# Fitting a minibinder to a bacterial phosphoesterase

How can a small helical protein grip a surface that mixes oily side chains, charges and exposed backbone? This site on a bacterial phosphoesterase presents all three, spread over loops, strands and helical turns. Burying nonpolar surface is generally favorable, but polar groups stripped of water need new partners.

Target sequence: MTFRIGVISDTHGLLRPEAAHCLAGVDHIIHGGDIGSPEIITALRCIAPVTAIRGNVDTGGWALPYAETELVRLAGRAIYVLHDLKTLQIDPVAHGIDLIVSGHSHVPGMETVDGVLYLNPGSAGPRRFKLPVTLATVDITRDSIEPSILSLASG

Starting sequence of the 86-residue binder: MSAEERRARLQQLKAWAQERLASGRFPVKMAGESRGPRADPVRIRFLRREVKIQLESMLAYLEEALANGFPPTANDADDEDIYLNQ

Modelled complex:
């Protein structure tokens, strides 16, 4: 029995059809900020329940409902979401955090440190320089947390 | 700006990126510089990896743009804003 989270970030006002396809059937969506417009969240909510936070570009009145950080519990795991990992001000181990989701850099990556999975899904929005265009999934079982980076566009 | 001025700016940005990459220094400012800061060496390593990859990607883009002319493209923000203000 697997609980699947779609993790998407830095859409900057663009929700690519490939992203919606990759997210089909997930149990929950986390948006790591830099949403770009409220229509992104509306569209994502048609796929699954959404946890979203505000990024640097999310400054309009529509963004007021979104906090800068969120702590969510999904499938028995504590997941902390912030846009810019440089601003992390809690000790994830001491707070029992299993997964930290961040964005901002547009660089997809993952690393486990002291039992805490750090995940950046990369950017699902417009391509920046030569960085890939990506999102992530996280599969949670009783015994594991398994992230995957998925490429959205070839060019 | 003129095509010549744009090319000169891109060459300067390329040189900046090359210098950063050659230095091997990828400084990361951590939040919480108030009091009792505690660096997380593994988190810093994670962030430094990201900066290195951003610089490599930017350099590859600039080399292509300078070799083929600087095409207008929707996949980038302003050159300076992408890495200086983010």
């Amino acid at each position: 029995m697997t609980f699947r989270i779609g993790v998407i970030s830095d859409t900057h006002g663009l929700l690519r059809p490939e992203a919606a396809h990759c997210l089909a059937g997930v149990d929950h969506i986390i948006h790591g900020g830099d949403i770009g417009s409220p229509e992104i969240i509306t569209a994502l909510r048609c796929i699954a329940p959404v946890t979203a936070i505000r990024g640097n570009v999310d400054t309009g009145g529509w963004a007021l409902p979104y906090a800068e950080t969120e702590l969510v519990r999904l499938a028995g795991r504590a997941i902390y979401v912030l846009h810019d990992l440089k601003t992390l001000q809690i000790d994830p181990v001491a707070h029992g955090i299993d997964l930290i989701v961040s964005g901002h850099s547009h660089v997809p990556g993952m690393e486990t440190v002291d039992g805490v999975l750090y995940l950046n899904p990369g950017s699902a929005g417009p391509r920046r320089f030569k960085l890939p265009v990506t999102l992530a999934t996280v599969d949670i079982t009783r015994d594991s947390i398994e992230p995957s980076i998925l490429s959205l566009a070839s060019g | 700006m003129s095509a010549e001025e744009r090319r000169a700016r891109l060459q300067q940005l390329k040189a900046w990126a090359q210098e950063r990459l050659a230095s091997g220094r990828f400084p990361v400012k951590m939040a919480g510089e108030s009091r009792g800061p505690r660096a997380d060496p593994v988190r810093i390593r994670f962030l430094r990896r990201e900066v290195k990859i951003q610089l490599e990607s930017m350099l590859a883009y600039l080399e292509e743009a300078l070799a083929n002319g600087f095409p207008p493209t929707a996949n980038d923000a302003d050159d300076e804003d992408i890495y200086l203000n983010q």

None of these binders was made or assayed, so all structures and effects on binding are predictions. Each variant is built on the parent, meaning the best design so far, and every substitution is in the binder.

## 1. Phe46Ile

Phe46, in the binder's second helix, lies against target Leu85, Gly109, Met110, Glu111, Tyr118 and Asn120. What happens when isoleucine replaces the ring?

The variant is expected to be a stronger binder and becomes the parent. Ile46 keeps only target Leu85 and Tyr118, while binder Arg43 gains a hydrogen bond to the backbone of target Lys86. A compact side chain may suit the hydrophobic pair without crowding the polar groups nearby.

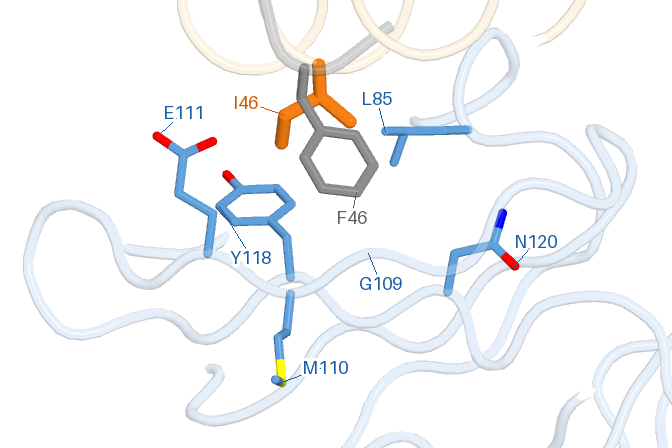
Phe46Ile, with the old side chain in gray, the new one in orange, and target Leu85, Gly109, Met110, Glu111, Tyr118 and Asn120 in blue. These views use one predicted model apiece and draw its polar contacts as dashes; some don't hold up in repeat predictions, and the text doesn't count them.

## 2. Arg43Val

Binder Arg43, in helix 2, hydrogen-bonds to the target backbone at Leu85, Lys86 and Leu88 and rests on both leucines. Can valine stand in for it?

The two designs are about level by the score, and the parent stays. Val43 touches only target Leu85. The lost hydrogen bonds may be worth little more than the bonds to water that replace them.

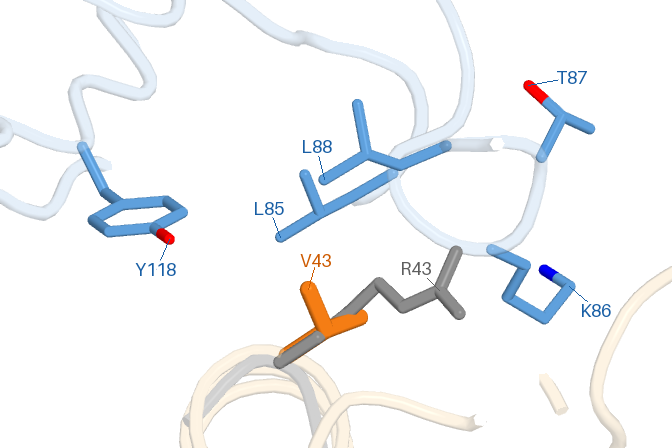
Arg43Val beside target Leu85, Lys86, Thr87, Leu88 and Tyr118.

## 3. Met58Leu

Further along helix 2, Met58 leans on target Phe129. How does a branched leucine compare?

Predicted binding hardly changes, so methionine remains. Leu58 meets the same ring, and binder Ala60 and Glu64 gain packing against target Lys130. Either nonpolar side chain seems able to cover the phenylalanine.

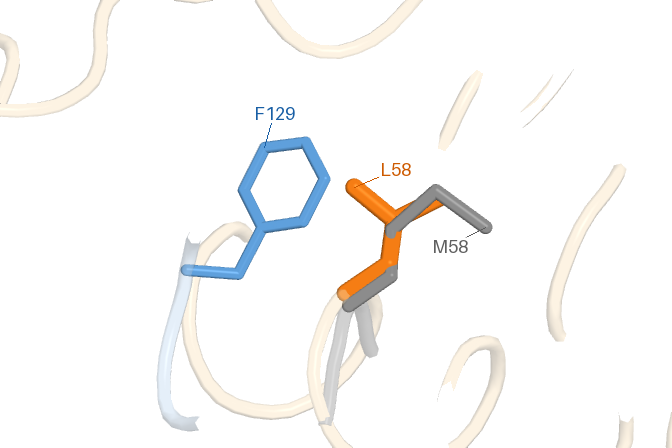
Met58Leu next to target Phe129.

## 4. Ile82Val

Ile82, in helix 3, touches target Arg128 and Phe129 in the starting design but has no lasting contact in the parent. Does trimming it to valine matter?

By the score it makes little difference, and the substitution is set aside. Val82 also lacks a steady partner, so the missing carbon probably has little to do at the interface.

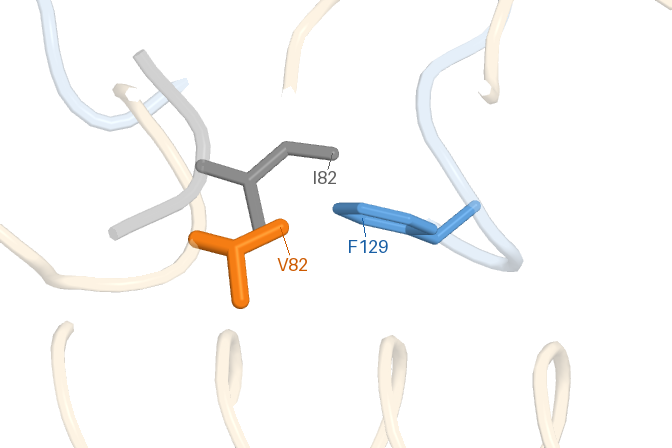
Ile82Val with target Phe129.

## 5. Arg43Gln

Arg43 offers a charged tip to the target backbone at Leu85, Lys86 and Leu88. What follows if it becomes a neutral glutamine?

The variant is expected to bind about as well as the parent, which is retained. Gln43 bonds to the backbone of target Leu85 and Lys86 and lies against Leu85, but loses Leu88. A positive charge appears unnecessary here.

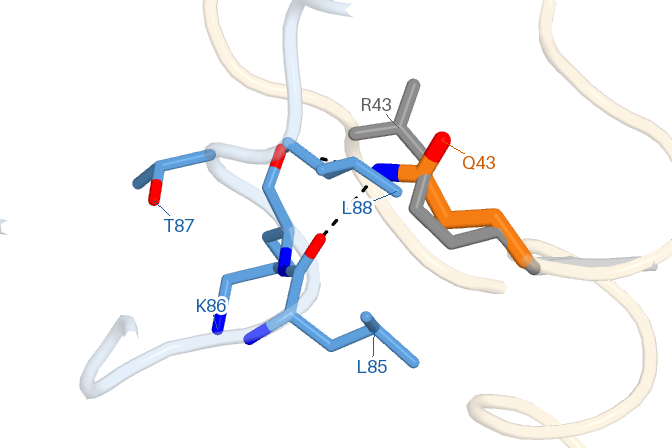
Arg43Gln alongside target Leu85, Lys86, Thr87 and Leu88.

## 6. Ile82Leu

Leucine has the same atoms as isoleucine, branched differently. How does it fare in place of Ile82, which has no regular partner on the target?

It is neither superior nor inferior by the score, and Ile82 stays. Leu82 finds no partner either, which likely explains why the shape matters so little.

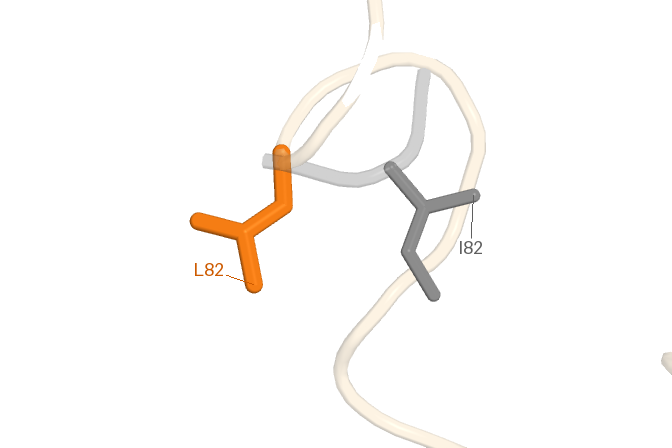
Ile82Leu, with the parent laid onto the new pose and no target residue near enough to draw.

## 7. Asn75Leu

Asn75, in helix 3, hydrogen-bonds to the backbone of target Arg127. What comes of exchanging its amide for leucine's hydrocarbon?

Binding is predicted to stay much the same, and the parent stands. Leu75 gives up the bond and settles against target Phe129, which binder Asp79 now touches too. The new packing may roughly repay the lost polar contact.

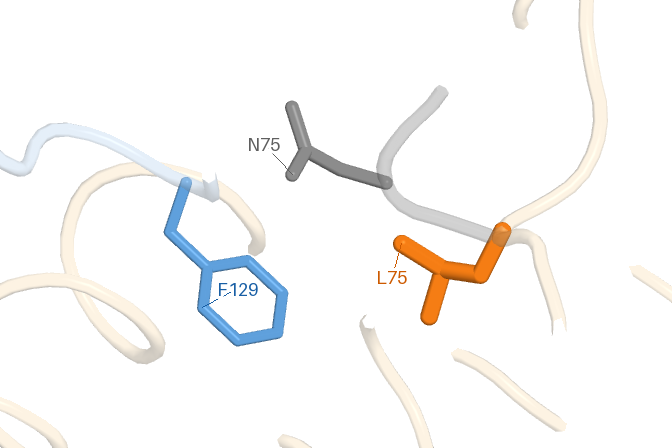
Asn75Leu near target Phe129, with the parent laid onto the new pose.

## 8. Lys29Glu

Lys29, in a binder loop, just grazes target Lys86. What does reversing its charge do?

The reversal has no clear effect on predicted binding and is not kept. Although opposite charges attract, Glu29 forms no persistent contact with the target, perhaps because it remains surrounded by water.

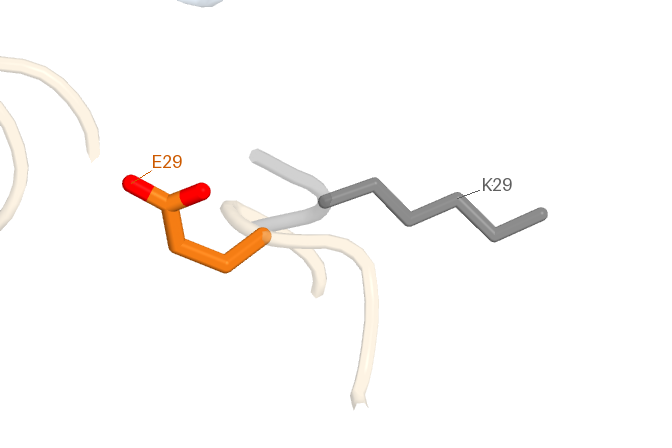
Lys29Glu, with no target residue close enough to show.

## 9. Arg38Ser, Val42Ala and Arg43Ile

In helix 2, Arg38 has no stable target contact, Val42 sits on target Val113 and Tyr118, and Arg43 bonds to the target backbone at Leu85, Lys86 and Leu88. What if all three shrink, to serine, alanine and isoleucine?

The result is a near tie by the score, leaving the parent in place. Ser38 stays unengaged, Ala42 keeps target Val113, and Ile43 meets target Leu85 and Tyr118, while binder Ile46 loses that leucine. Packing seems to be redistributed, though individual gains and losses could be cancelling.

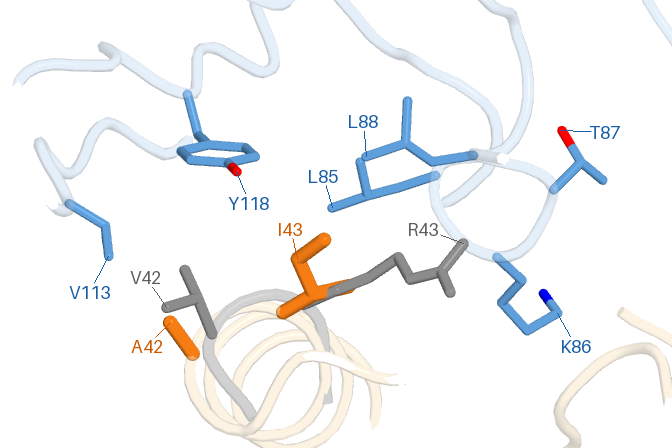
Arg43Ile and Val42Ala among target residues including Leu85, Leu88, Val113 and Tyr118.

## 10. Glu50Arg, Gln54His and Asn85Gln

In helix 2, Glu50 hydrogen-bonds to target Ser105 and Asn120, Gln54 bonds to that serine's backbone, and both touch target Val107. Binder Asn85, in helix 3, has no consistent contact. How do arginine, histidine and glutamine perform in their places?

Together they are predicted to diminish binding, and none is carried forward. Arg50 loses both hydrogen bonds and pairs with target Glu111, which also gains a salt bridge to binder Arg49 and loses one to binder Arg45. His54 keeps the backbone bond and touches target Phe129, while Gln85 skims target Lys86. Losing the glutamate's bonds is a plausible cause, but no variant tests it alone.

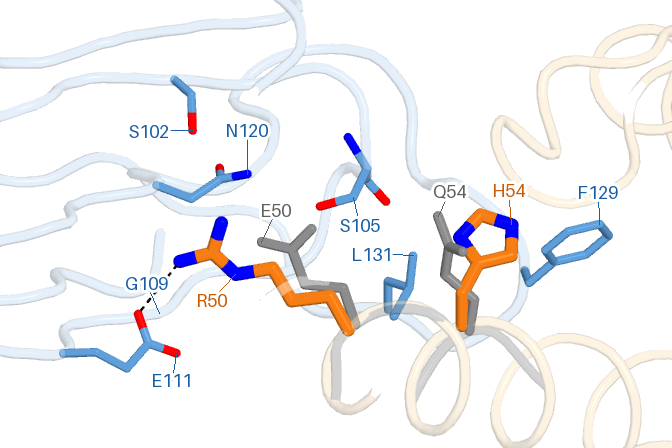
Glu50Arg and Gln54His with target residues including Ser105, Glu111, Asn120 and Phe129.

## 11. Asp79Ala

Asp79, in helix 3, makes no sustained contact with the target. Does cutting it back to alanine change anything?

This substitution is predicted to boost binding, and the variant becomes the parent. Ala79 and binder Ser57 now touch target Phe129, and binder Asp78 gains packing and a salt bridge with target Arg128. Binder Gln54 and Ser57 lose packing against target Val107 and Lys130, respectively. A methyl group is easier to bury beside an aromatic ring than a carboxylate, which may let helix 3 settle against this target loop.

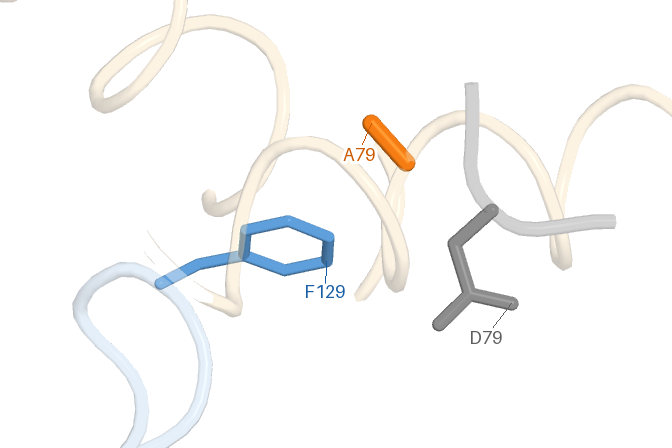
Asp79Ala beside target Phe129, with the earlier binder laid onto the new pose.

## 12. Asp78Glu

Binder Asp78 now lies against target Arg128 and Phe129, forming a salt bridge with the arginine. What does glutamate's extra methylene bring?

Expected binding is essentially unchanged, so aspartate stays. Glu78 makes the same contacts, suggesting that the flexible arginine accommodates either length of acid.

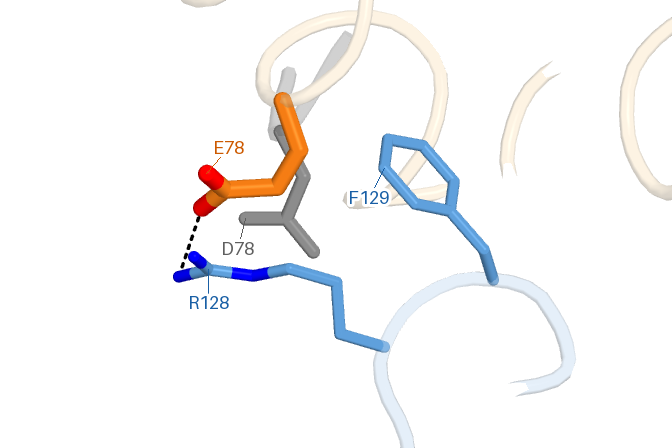
Asp78Glu with target Arg128 and Phe129.

## 13. Arg43Gln

In the present parent, Arg43 rests on target Leu85 and Leu88 and bonds to the target backbone at Lys86 and Leu88. How does glutamine fare in this setting?

It again comes out about even by the score, and the parent is kept. Gln43 bonds to the backbone of target Leu85 and Lys86 but loses the leucine packing. Binder Ser57 regains packing with target Lys130, while binder Met30 leaves target Lys86. These small exchanges apparently balance.

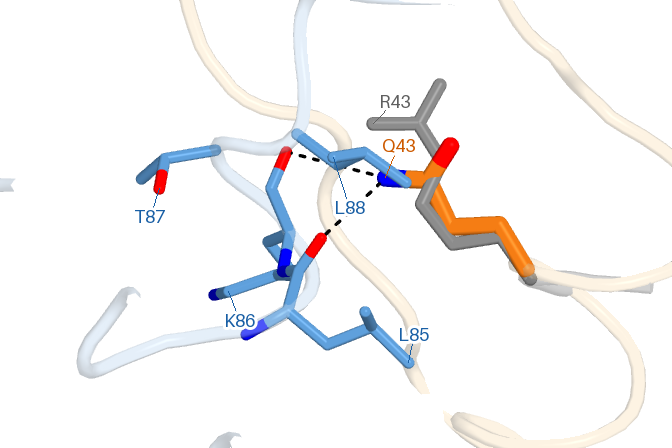
Arg43Gln near target Leu85, Lys86, Thr87 and Leu88.

## 14. Arg49Leu, Glu50Arg and Met58Gln

Along helix 2, Arg49 hydrogen-bonds to the backbone of target Pro108, Glu50 bonds to target Ser105 and Asn120, and Met58 covers target Phe129. What results when they become leucine, arginine and glutamine?

The variant is expected to be a far weaker binder and is dropped. It cannot be placed reliably on the target, so no new contacts can be read. Leucine cannot make the side-chain hydrogen bond, arginine reverses a charge, and glutamine puts a polar group at a nonpolar contact. Any of these could contribute.

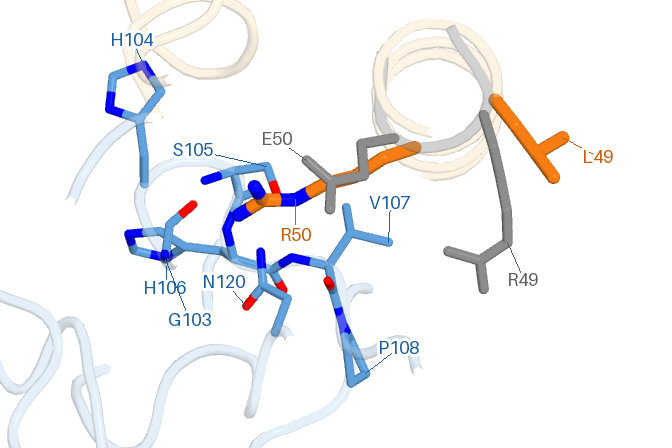
Glu50Arg and Arg49Leu laid onto the parent's pose, with target residues including Ser105, Val107, Pro108 and Asn120.

## 15. Met30Leu, Arg43Gln and Ile82Tyr

Met30, in a binder loop, touches target Lys86. Arg43 engages target Leu85, Lys86 and Leu88, and binder Ile82 now reaches target Phe129. What is the joint effect of leucine, glutamine and tyrosine?

The combination is superior by the score, and all three substitutions enter the parent. Leu30 only brushes target Lys86, Gln43 lies on target Leu85 and Leu88, and Tyr82 has no steady partner. The gains lie elsewhere: the backbone of binder Ala31 hydrogen-bonds to target Gln89, and binder Arg35 meets target Gln89 and Ile90. Binder Ser57 and Asp78 lose packing against target Phe129 and Arg128, respectively.

The binder loop may be better seated. Arg43Gln alone changes little, but the substituted residues' own contacts do not reveal what is responsible.

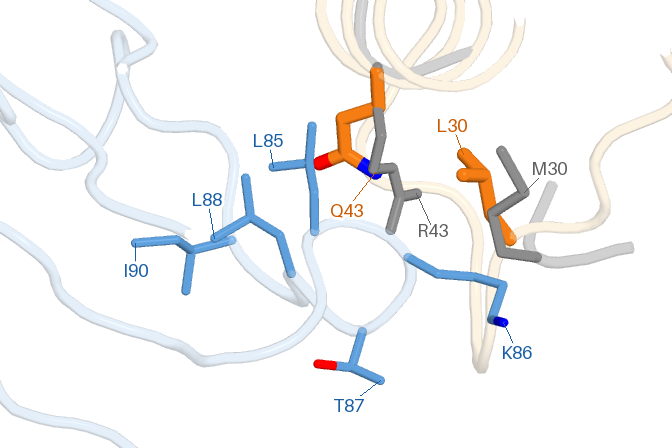
Arg43Gln and Met30Leu beside target Leu85, Lys86, Thr87, Leu88 and Ile90.

## 16. Arg49Gln

Arg49 reaches from helix 2 to hydrogen-bond with the backbone of target Pro108. Can glutamine, also a donor, do that job?

The substitution is predicted to diminish binding, so arginine stays. Gln49 holds no lasting contact, and binder Ala31 loses target Lys86, Thr87 and Gln89. Binder Asn75 and Asp76 gain bonds to the target backbone at Arg127 and Phe129, and binder Ala79 meets target Arg128. Glutamine is probably too short to reach the proline's carbonyl, and the binder may shift toward its helix 3 contacts.

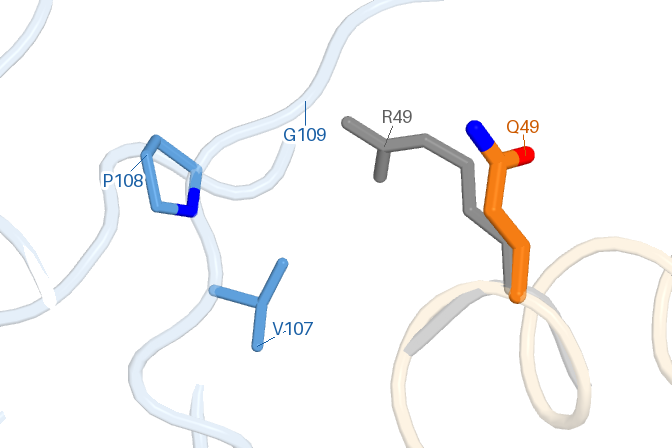
Arg49Gln with target Val107, Pro108 and Gly109.

## What this target asks of a binder

Variant 15 is the best overall and is far superior to the start by the score. It carries Met30Leu, Arg43Gln, Phe46Ile, Asp79Ala and Ile82Tyr.

Its sequence: MSAEERRARLQQLKAWAQERLASGRFPVKLAGESRGPRADPVQIRILRREVKIQLESMLAYLEEALANGFPPTANDADAEDYYLNQ

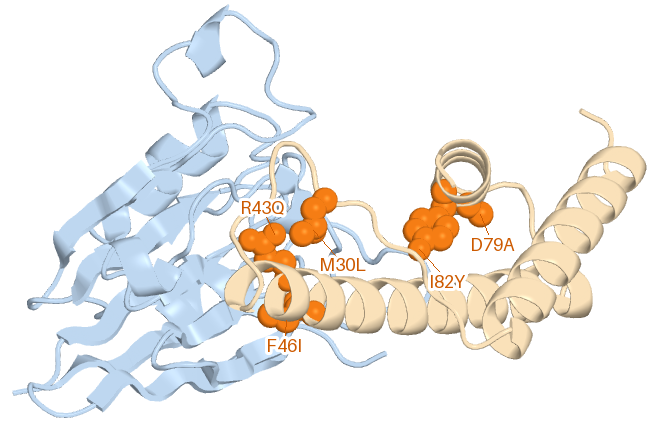
The final complex, with the target in pale blue, the binder in pale orange and the side chains that differ from the start as orange spheres.

The predictions favor a polar center on helix 2: a long donor at binder position 49 for the backbone of target Pro108, and probably glutamate at 50 for target Ser105 and Asn120. Nonpolar packing flanks it. On one side, isoleucine is preferred to phenylalanine at binder position 46, against target Leu85 and Tyr118. On the other, target Phe129 takes methionine or leucine at binder position 58 and a small nonpolar residue at 79, while either acid at 78 pairs with target Arg128.

The best model also seats binder Ala31 and Arg35 along the target stretch from Lys86 to Ile90, though neither is varied. Binder positions 43 and 82 accept several side chains. The predictions disfavor aspartate at 79, glutamine at 49, and the combinations that put arginine at 50.